Side-chain swaps in a minibinder against a Paenibacillus NTF2 fold protein

The target is an NTF2 fold immunity protein domain-containing protein from Paenibacillus. The site is made up largely of loops, together with part of the N-terminal helix, a few other helical residues and one strand residue.

Target sequence: MLRNNKEKRDLERAAAQIFIDIYNNNHDPKLRLLYQRERPDAVVQVQDATLRPIGIEITHLFYDSEEAKMLLGRSKASSHSMELIELLVKELNNRIQVKEAKISTYSSEYPIALLIRNASPAFGMSEILREKHLIYKPQGKFTHVWFLSRDGSSEWLLKDLNGL

Starting 74-residue minibinder: MTEKVKKYEMVHALQNQLAKRAREKGIDVMKFLKVLNSAPFAKIVEVLAVNYLDTITDEQKDAIIEAVNKEIKK

Modelled complex:
Amino acid sequence: MLRNNKEKRDLERAAAQIFIDIYNNNHDPKLRLLYQRERPDAVVQVQDATLRPIGIEITHLFYDSEEAKMLLGRSKASSHSMELIELLVKELNNRIQVKEAKISTYSSEYPIALLIRNASPAFGMSEILREKHLIYKPQGKFTHVWFLSRDGSSEWLLKDLNGL
Amino acid sequence: MTEKVKKYEMVHALQNQLAKRAREKGIDVMKFLKVLNSAPFAKIVEVLAVNYLDTITDEQKDAIIEAVNKEIKK
């Protein structure tokens, strides 16, 4: 339990920082991590300090719960799940929809974006985006739906799923 | 970033590269990752990711993939 909570916060902080680094390389005004909290998971400050902060809700995409356990080292449960990219996209869609359903329980002090970090090593950005026709269209409840993923290298890529 | 998270991210990066190459070779990626995350491969991947992520060659990746595939086929 305690290791799980600290580990979760550490992973969320890492995802937020990776997002910020990539965002800042491609956008202005720049962002910086202000602090972590619950609902939303992180608060980032726009470089122009007169603007409101942005809340970032963070979730990790795994192929299924068995993959999550295996990769995090908590359990050795095995899965015989299909390798089909469609199953990963189905889980991506579920993550977006679950988060959209819960947004009213989050702080209303600032706009909130969703950050989805692809934590499955099985598929990368290009494979997932080839199936964009299967990706659920976000309903505008978050200001952005950021998808953060590797693509067969050490490089991180970032895509706004709102603008697919 | 903590050392534990750094290690996790380096391992994830190497696993993603190996998984992509394994898929391109027609290997069932979920079976591949299951074996890759088991002993002895999990430790081998960790050591390689932490120390050699930037220098591991395609030939070395392919050797790992073939060893894992042999284990899948047992």
């Amino acid at each position: 339990m305690l290791r799980n909570n600290k580990e979760k916060r550490d992973l969320e902080r890492a995802a937020a920082q990776i997002f910020i680094d990539i965002y800042n390389n491609n956008h202005d005004p720049k962002l910086r991590l202000l602090y972590q909290r619950e609902r939303p998971d992180a608060v980032v400050q726009v470089q122009d300090a007169t603007l409101r902060p942005i809340g970032i809700e963070i979730t990790h995409l795994f192929y299924d719960s068995e993959e999550a356990k295996m990769l995090l080292g908590r359990s050795k449960a095995s899965s015989h799940s299909m390798e089909l990219i469609e199953l990963l996209v189905k889980e991506l869609n579920n993550r977006i929809q679950v988060k959209e359903a819960k947004i009213s329980t989050y702080s209303s002090e600032y706009p909130i974006a969703l950050l989805i970090r692809n934590a499955s090593p099985a598929f990368g950005m290009s494979e997932i985006l080839r199936e964009k026709h299967l990706i659920y269209k976000p309903q505008g409840k978050f200001t952005h739906v950021w998808f953060l993923s590797r693509d067969g290298s050490s490089e991180w890529l970032l895509k706004d799923l709102n603008g697919l | 970033m903590t050392e534990k998270v750094k290690k996790y991210e380096m391992v994830h990066a190497l696993q993603n590269q190996l998984a992509k190459r394994a898929r391109e070779k027609g290997i069932d990626v979920m079976k591949f990752l299951k074996v890759l995350n088991s002993a002895p491969f999990a430790k081998i991947v960790e050591v390689l990711a932490v120390n050699y992520l930037d220098t591991i060659t395609d030939e070395q990746k392919d050797a790992i993939i073939e060893a894992v595939n042999k284990e899948i086929k047992k």

All structures and binding outcomes here are computed predictions, and none has been measured. Each mutant carries one swap in the binder and is compared with the incumbent, the best design up to that point. A swap is carried forward only where stated.

(1) The V5E mutant is predicted to bind more weakly than the incumbent. Val5, in the binder's first helix, rests against target Asp10 and Leu11. Glu5 forms a salt bridge with target Arg13, but it gives up Leu11 and brings a negative charge close to Asp10. Binder Lys4 also loses its salt bridge to target Glu7, and binder His12 disengages from target Arg150. The repulsion and lost contacts appear to outweigh the new ion pair.

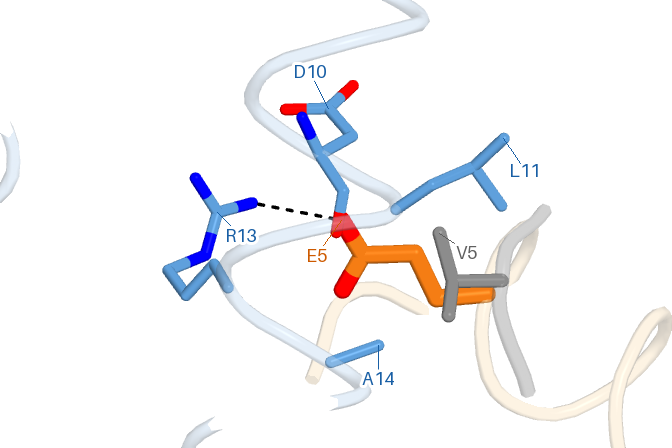
The V5E swap, with the old side chain in gray, the new one in orange, and target Asp10, Leu11, Arg13 and Ala14 in blue. Only one of the repeated predictions is pictured each time, with dashes for its possible hydrogen bonds; the text follows the consensus of the predictions, so the two can differ.

(2) For A19G, the computed call is worse. Ala19, in the first helix, only grazes target Pro121 and Ala122, and glycine makes no lasting contact. Elsewhere, binder His12 trades target Arg150 for the Ser120 backbone, binder Gln15 leaves Pro121, and binder Lys20 pairs with target Asp151. These mixed changes offer no clear explanation, though glycine's flexibility may destabilize the helix.

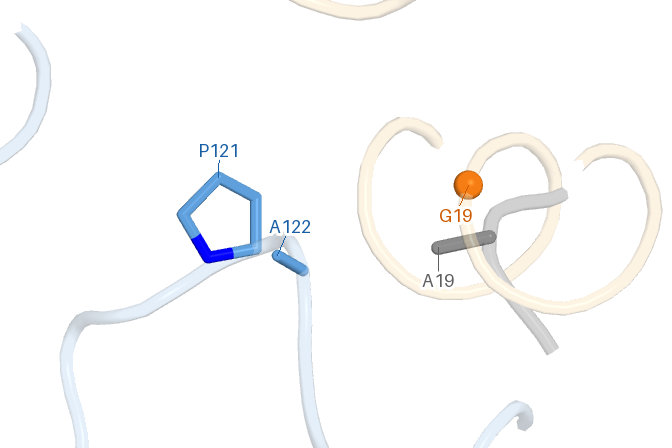
The A19G swap beside target Pro121 and Ala122.

(3) After L33K, the predicted affinity for the target is much lower. Leu33, in the binder's second helix, lies against target Pro121 and Ala122. The mutant cannot be placed reliably on the target, so its contacts are unknown. A charged lysine is probably a poor match for this nonpolar patch, where it would have to shed water.

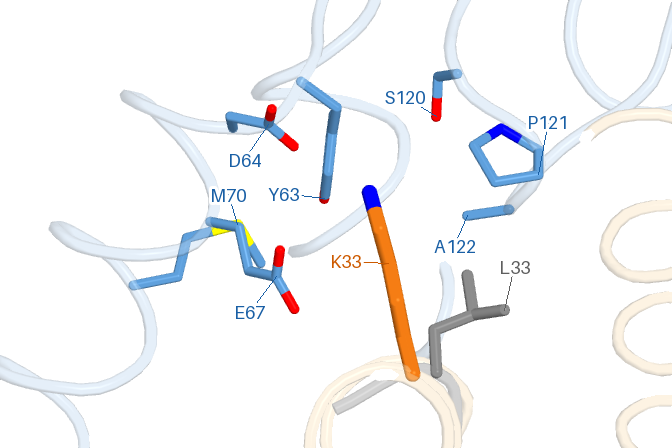
The L33K swap with nearby target residues, including Tyr63, Met70, Pro121 and Ala122.

(4) In silico, the affinity of the E9R mutant falls far below that of the incumbent. Glu9, in the first helix, forms salt bridges with target Arg117 and Arg150, and also has a backbone hydrogen bond to Arg150. No dependable bound arrangement emerges for the mutant. The likely cause is loss of the carboxylate that pairs with both arginines, perhaps compounded by a positive charge in its place.

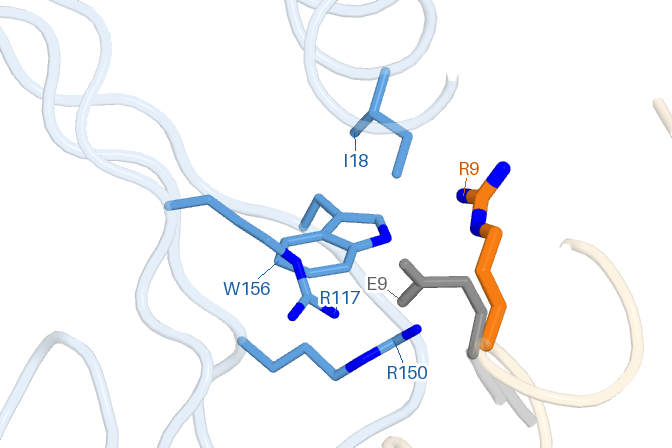
The E9R mutant laid onto the earlier design's pose, with target Ile18, Arg117, Arg150 and Trp156.

(5) M30K seems not to matter for predicted binding. Met30, in the second helix, contacts target Tyr63 and Glu67, whereas Lys30 lies against target Leu72 and Leu84. Binder His12 also stops packing against target Arg150. Both side chains are long and flexible, and the hydrocarbon portion of lysine may be an adequate substitute here.

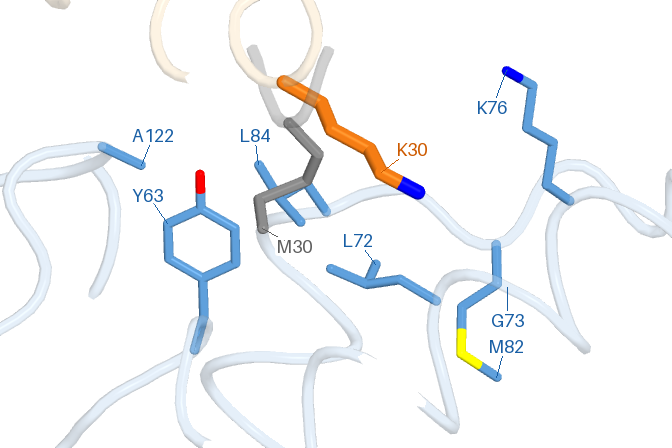
The M30K swap among target residues including Tyr63, Leu72 and Leu84.

(6) The T2I mutant is expected to bind more weakly than the incumbent. Thr2, in the binder's N-terminal loop, skims target Asp10, and Ile2 is just as loosely associated with target Arg13. Neighbouring binder Met1 loses its contact with target Ala14. Threonine often caps the start of a helix, so removing its hydroxyl may unsettle the terminus, although the contacts do not establish this.

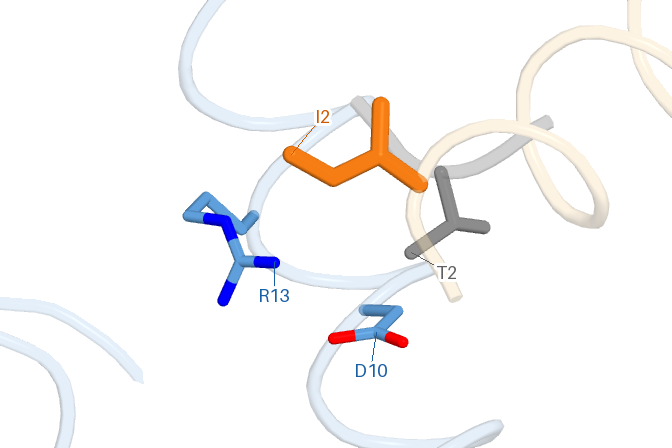
The T2I swap near target Asp10 and Arg13.

(7) For Y8F, the computed call is no difference. Tyr8, in the first helix, sits against target Leu11 and Leu72, and Phe8 keeps only Leu11. Binder Lys20 gains a hydrogen bond to the backbone of target Asp151, while binder His12 loses its packing with target Arg150. The hydroxyl appears dispensable when the aromatic ring remains.

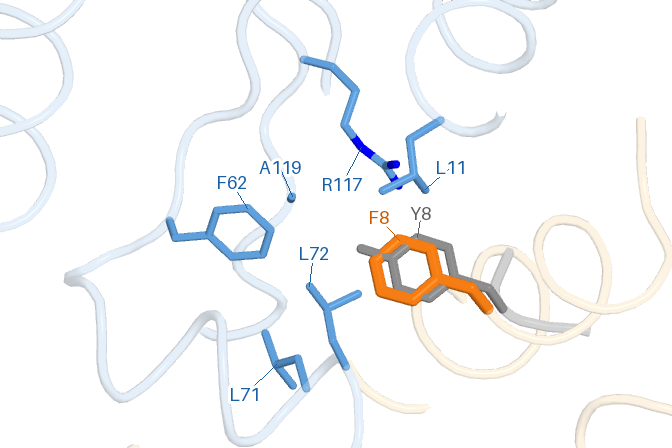
The Y8F swap with target residues including Leu11, Phe62, Leu71 and Leu72.

(8) After N16H, the predicted affinity is higher, and this mutant becomes the incumbent. Asn16, in the first helix, hydrogen-bonds to the backbones of target Pro121 and Gly152 and leans on Pro121. His16 preserves all of this and adds packing against target Arg150 and Gly152. Binder His12, Gln15 and Gln17 lose packing with Arg150, Pro121 and Gly152, respectively. The imidazole ring plausibly fills the space between the two target loops better while still linking their backbones.

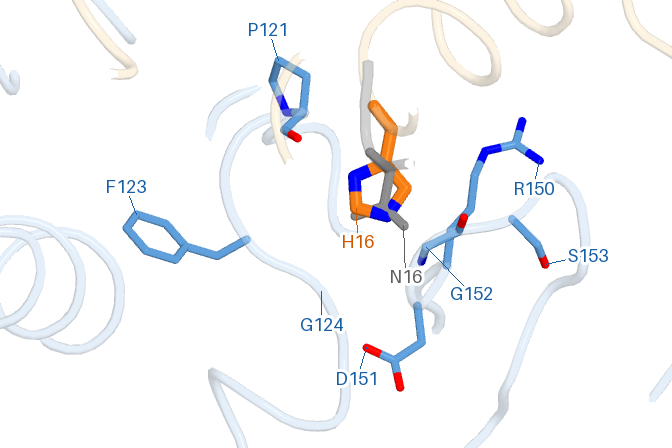
The N16H swap with target residues including Pro121, Arg150 and Gly152.

(9) In silico, the affinity of the Q15R mutant is on par with that of the incumbent. Gln15, in the first helix, now makes only glancing contact with target Pro121. Arg15 reaches target Asp64 to form a salt bridge, while binder His16 loses its packing against target Gly152. The changes may cancel, or the ion pair may be worth little in competition with water.

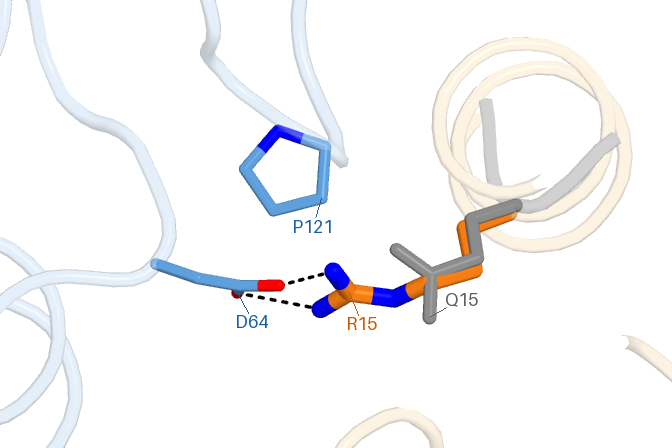
The Q15R swap with target Asp64 and Pro121.

(10) E9K seems to hurt predicted binding severely. Lys9 retains the backbone hydrogen bond to target Arg150, but the salt bridges from Glu9 to Arg117 and Arg150 are gone, and binder Ala13 no longer rests on Arg150. As with E9R, the result suggests that this basic patch needs an acidic partner.

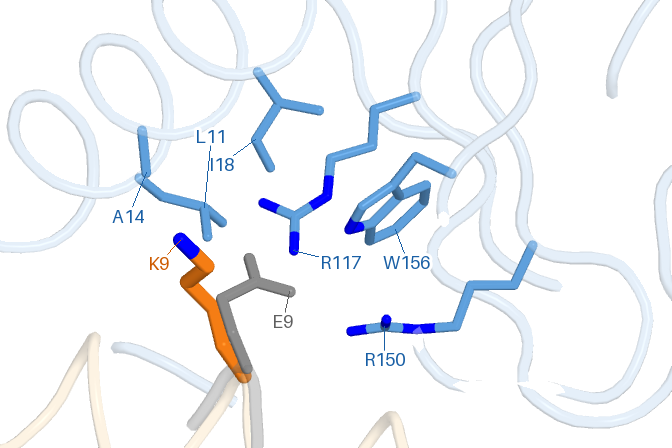
The E9K swap with target residues including Arg117, Arg150 and Trp156.

(11) The D28E mutant is predicted to bind about as well as the incumbent. Asp28, in the loop between the binder's first two helices, has no persistent contact with the target, and the longer Glu28 just brushes target Glu83. Keeping the same charge at so peripheral a position probably changes little.

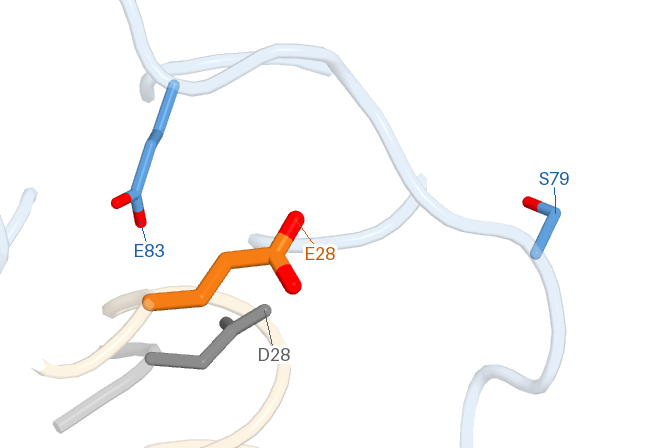
The D28E swap near target Ser79 and Glu83.

(12) For R23E, the computed call is much worse. Arg23, late in the first helix, hydrogen-bonds to the backbone of target Ala122, lies along Phe123 and Glu127, and forms a salt bridge with Glu127. Glu23 loses these interactions and sets its own negative charge near Glu127. New contacts from binder Tyr8 to target Tyr63 and from binder Lys20 to the Ala122 backbone evidently do not compensate. Repulsion, together with the lost packing, is a likely cause.

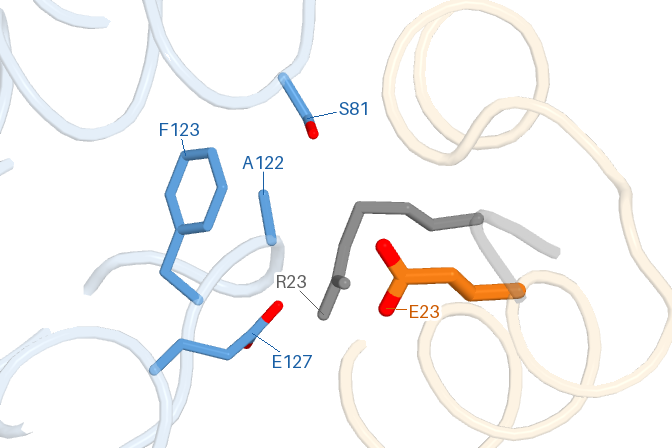
The R23E swap with target Ser81, Ala122, Phe123 and Glu127.

(13) After E9P, the predicted affinity is far lower. Pro9 keeps the backbone hydrogen bond to target Arg150 but forms neither of the salt bridges made by Glu9. Binder Met1 shifts from target Ala14 to Asp10, and binder His12 gains a hydrogen bond to the target Ser120 backbone. Proline may also distort the helix, but the missing carboxylate is the simplest explanation shared with the arginine and lysine swaps.

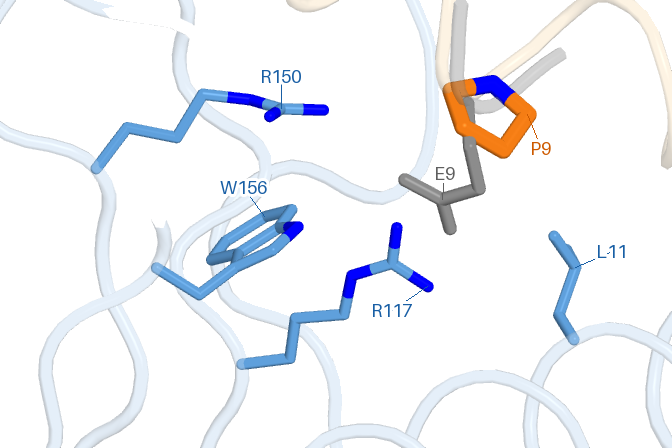
The E9P swap with target Leu11, Arg117, Arg150 and Trp156.

(14) In silico, the R23M mutant roughly matches the incumbent in affinity. Met23 maintains packing against target Phe123 and Glu127 without the arginine's salt bridge or its hydrogen bond to Ala122. Binder Ala13 also loses contact with target Ser154. The polar bonds of Arg23 therefore seem optional, which suggests that R23E suffers from its negative charge and lost packing more than from the missing salt bridge.

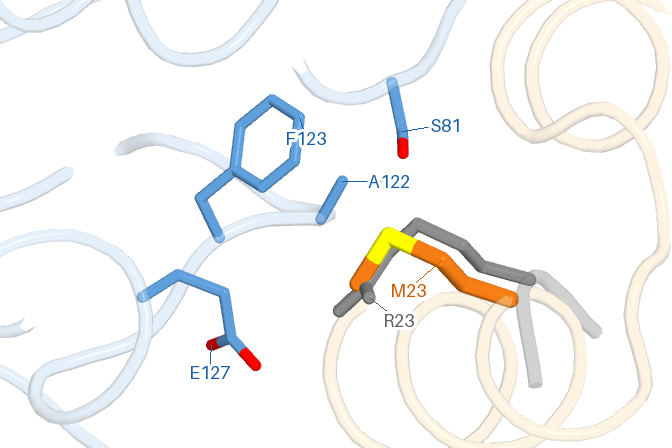
The R23M swap with target Ser81, Ala122, Phe123 and Glu127.

(15) A13Y seems to hurt modelled binding badly. Ala13, one helical turn from binder Glu9, fits against target Arg150 and Ser154. Tyr13 keeps both contacts, adds Ser153 and hydrogen-bonds to the Ser154 backbone. However, Glu9 loses both its salt bridge and its backbone hydrogen bond to Arg150, and binder Gln17 leaves Ser153. The bulky ring apparently gains local contacts at the cost of a more valuable charge pair.

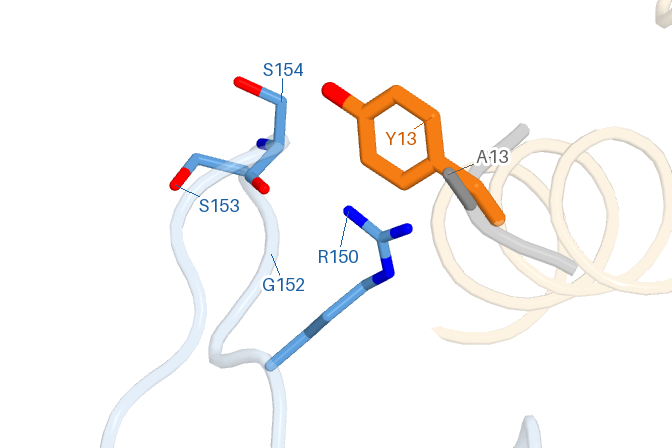
The A13Y swap with target Arg150, Gly152, Ser153 and Ser154.

(16) The H12Q mutant is expected to bind more strongly than the incumbent and replaces it, with N16H retained. His12, in the first helix, touches target Ala119 and hydrogen-bonds to its backbone. Gln12 gives up the packing, keeps that bond and adds another to target Arg117. Binder Ala19 settles against target Pro121 and Ala122, and binder Asp28 against target Ser79, while binder His16 loses its packing with Pro121. The flexible amide, which can both donate and accept hydrogen bonds, may be better suited to linking a backbone group with an arginine.

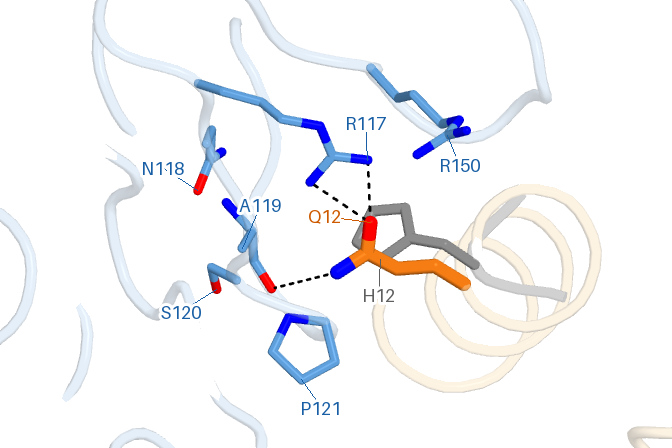
The H12Q swap with target residues including Arg117, Ala119 and Arg150.

(17) For M30K, now made in the design carrying N16H+H12Q, the computed call is again no difference. Here Met30 lies against target Leu72 and Leu84, whereas Lys30 has only marginal contact with target Leu72 and Gly73. A neutral result in both backgrounds suggests that the methionine's packing contributes little.

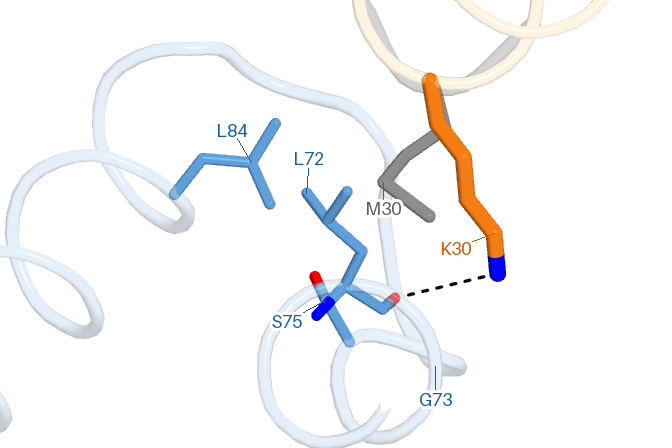
The M30K swap with target Leu72, Gly73, Ser75 and Leu84.

The best design overall is N16H+H12Q. It is predicted to bind better than the starting design, and its interface is modelled with confidence.

Final sequence: MTEKVKKYEMVQALQHQLAKRAREKGIDVMKFLKVLNSAPFAKIVEVLAVNYLDTITDEQKDAIIEAVNKEIKK

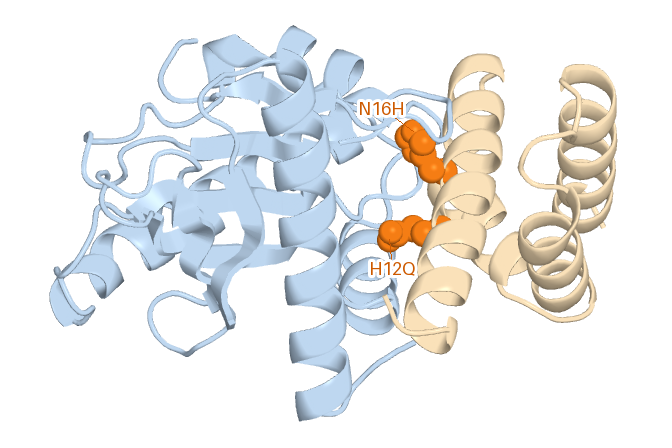
The whole final complex, with the target in pale blue, the binder in pale orange and the N16H+H12Q side chains as orange spheres.

The predictions favor a binder whose first helix carries most of the interface, with an acidic side chain at position 9 facing target Arg117 and Arg150. Position 13 appears to need a small residue, such as alanine, that leaves this pairing intact. Glutamine is preferred at position 12, where it links target Arg117 and the Ala119 backbone, and histidine at position 16, where it spans the backbones of target Pro121 and Gly152.

Around this polar centre, the predictions favor nonpolar side chains at binder position 5, against target Leu11, and position 33, against target Pro121. Binder position 23 accepts a long side chain, arginine or methionine, lying along target Phe123 and Glu127. There is also latitude in the binder for tyrosine or phenylalanine at 8, glutamine or arginine at 15, either acid at 28, and methionine or lysine at 30.

The largest predicted penalties come from a basic residue or proline at binder position 9, tyrosine at 13, glutamate at 23 and lysine at 33. Glutamate at 5, isoleucine at 2 and glycine at 19 are also best avoided, the last two even though those positions have little contact with the target in the starting design.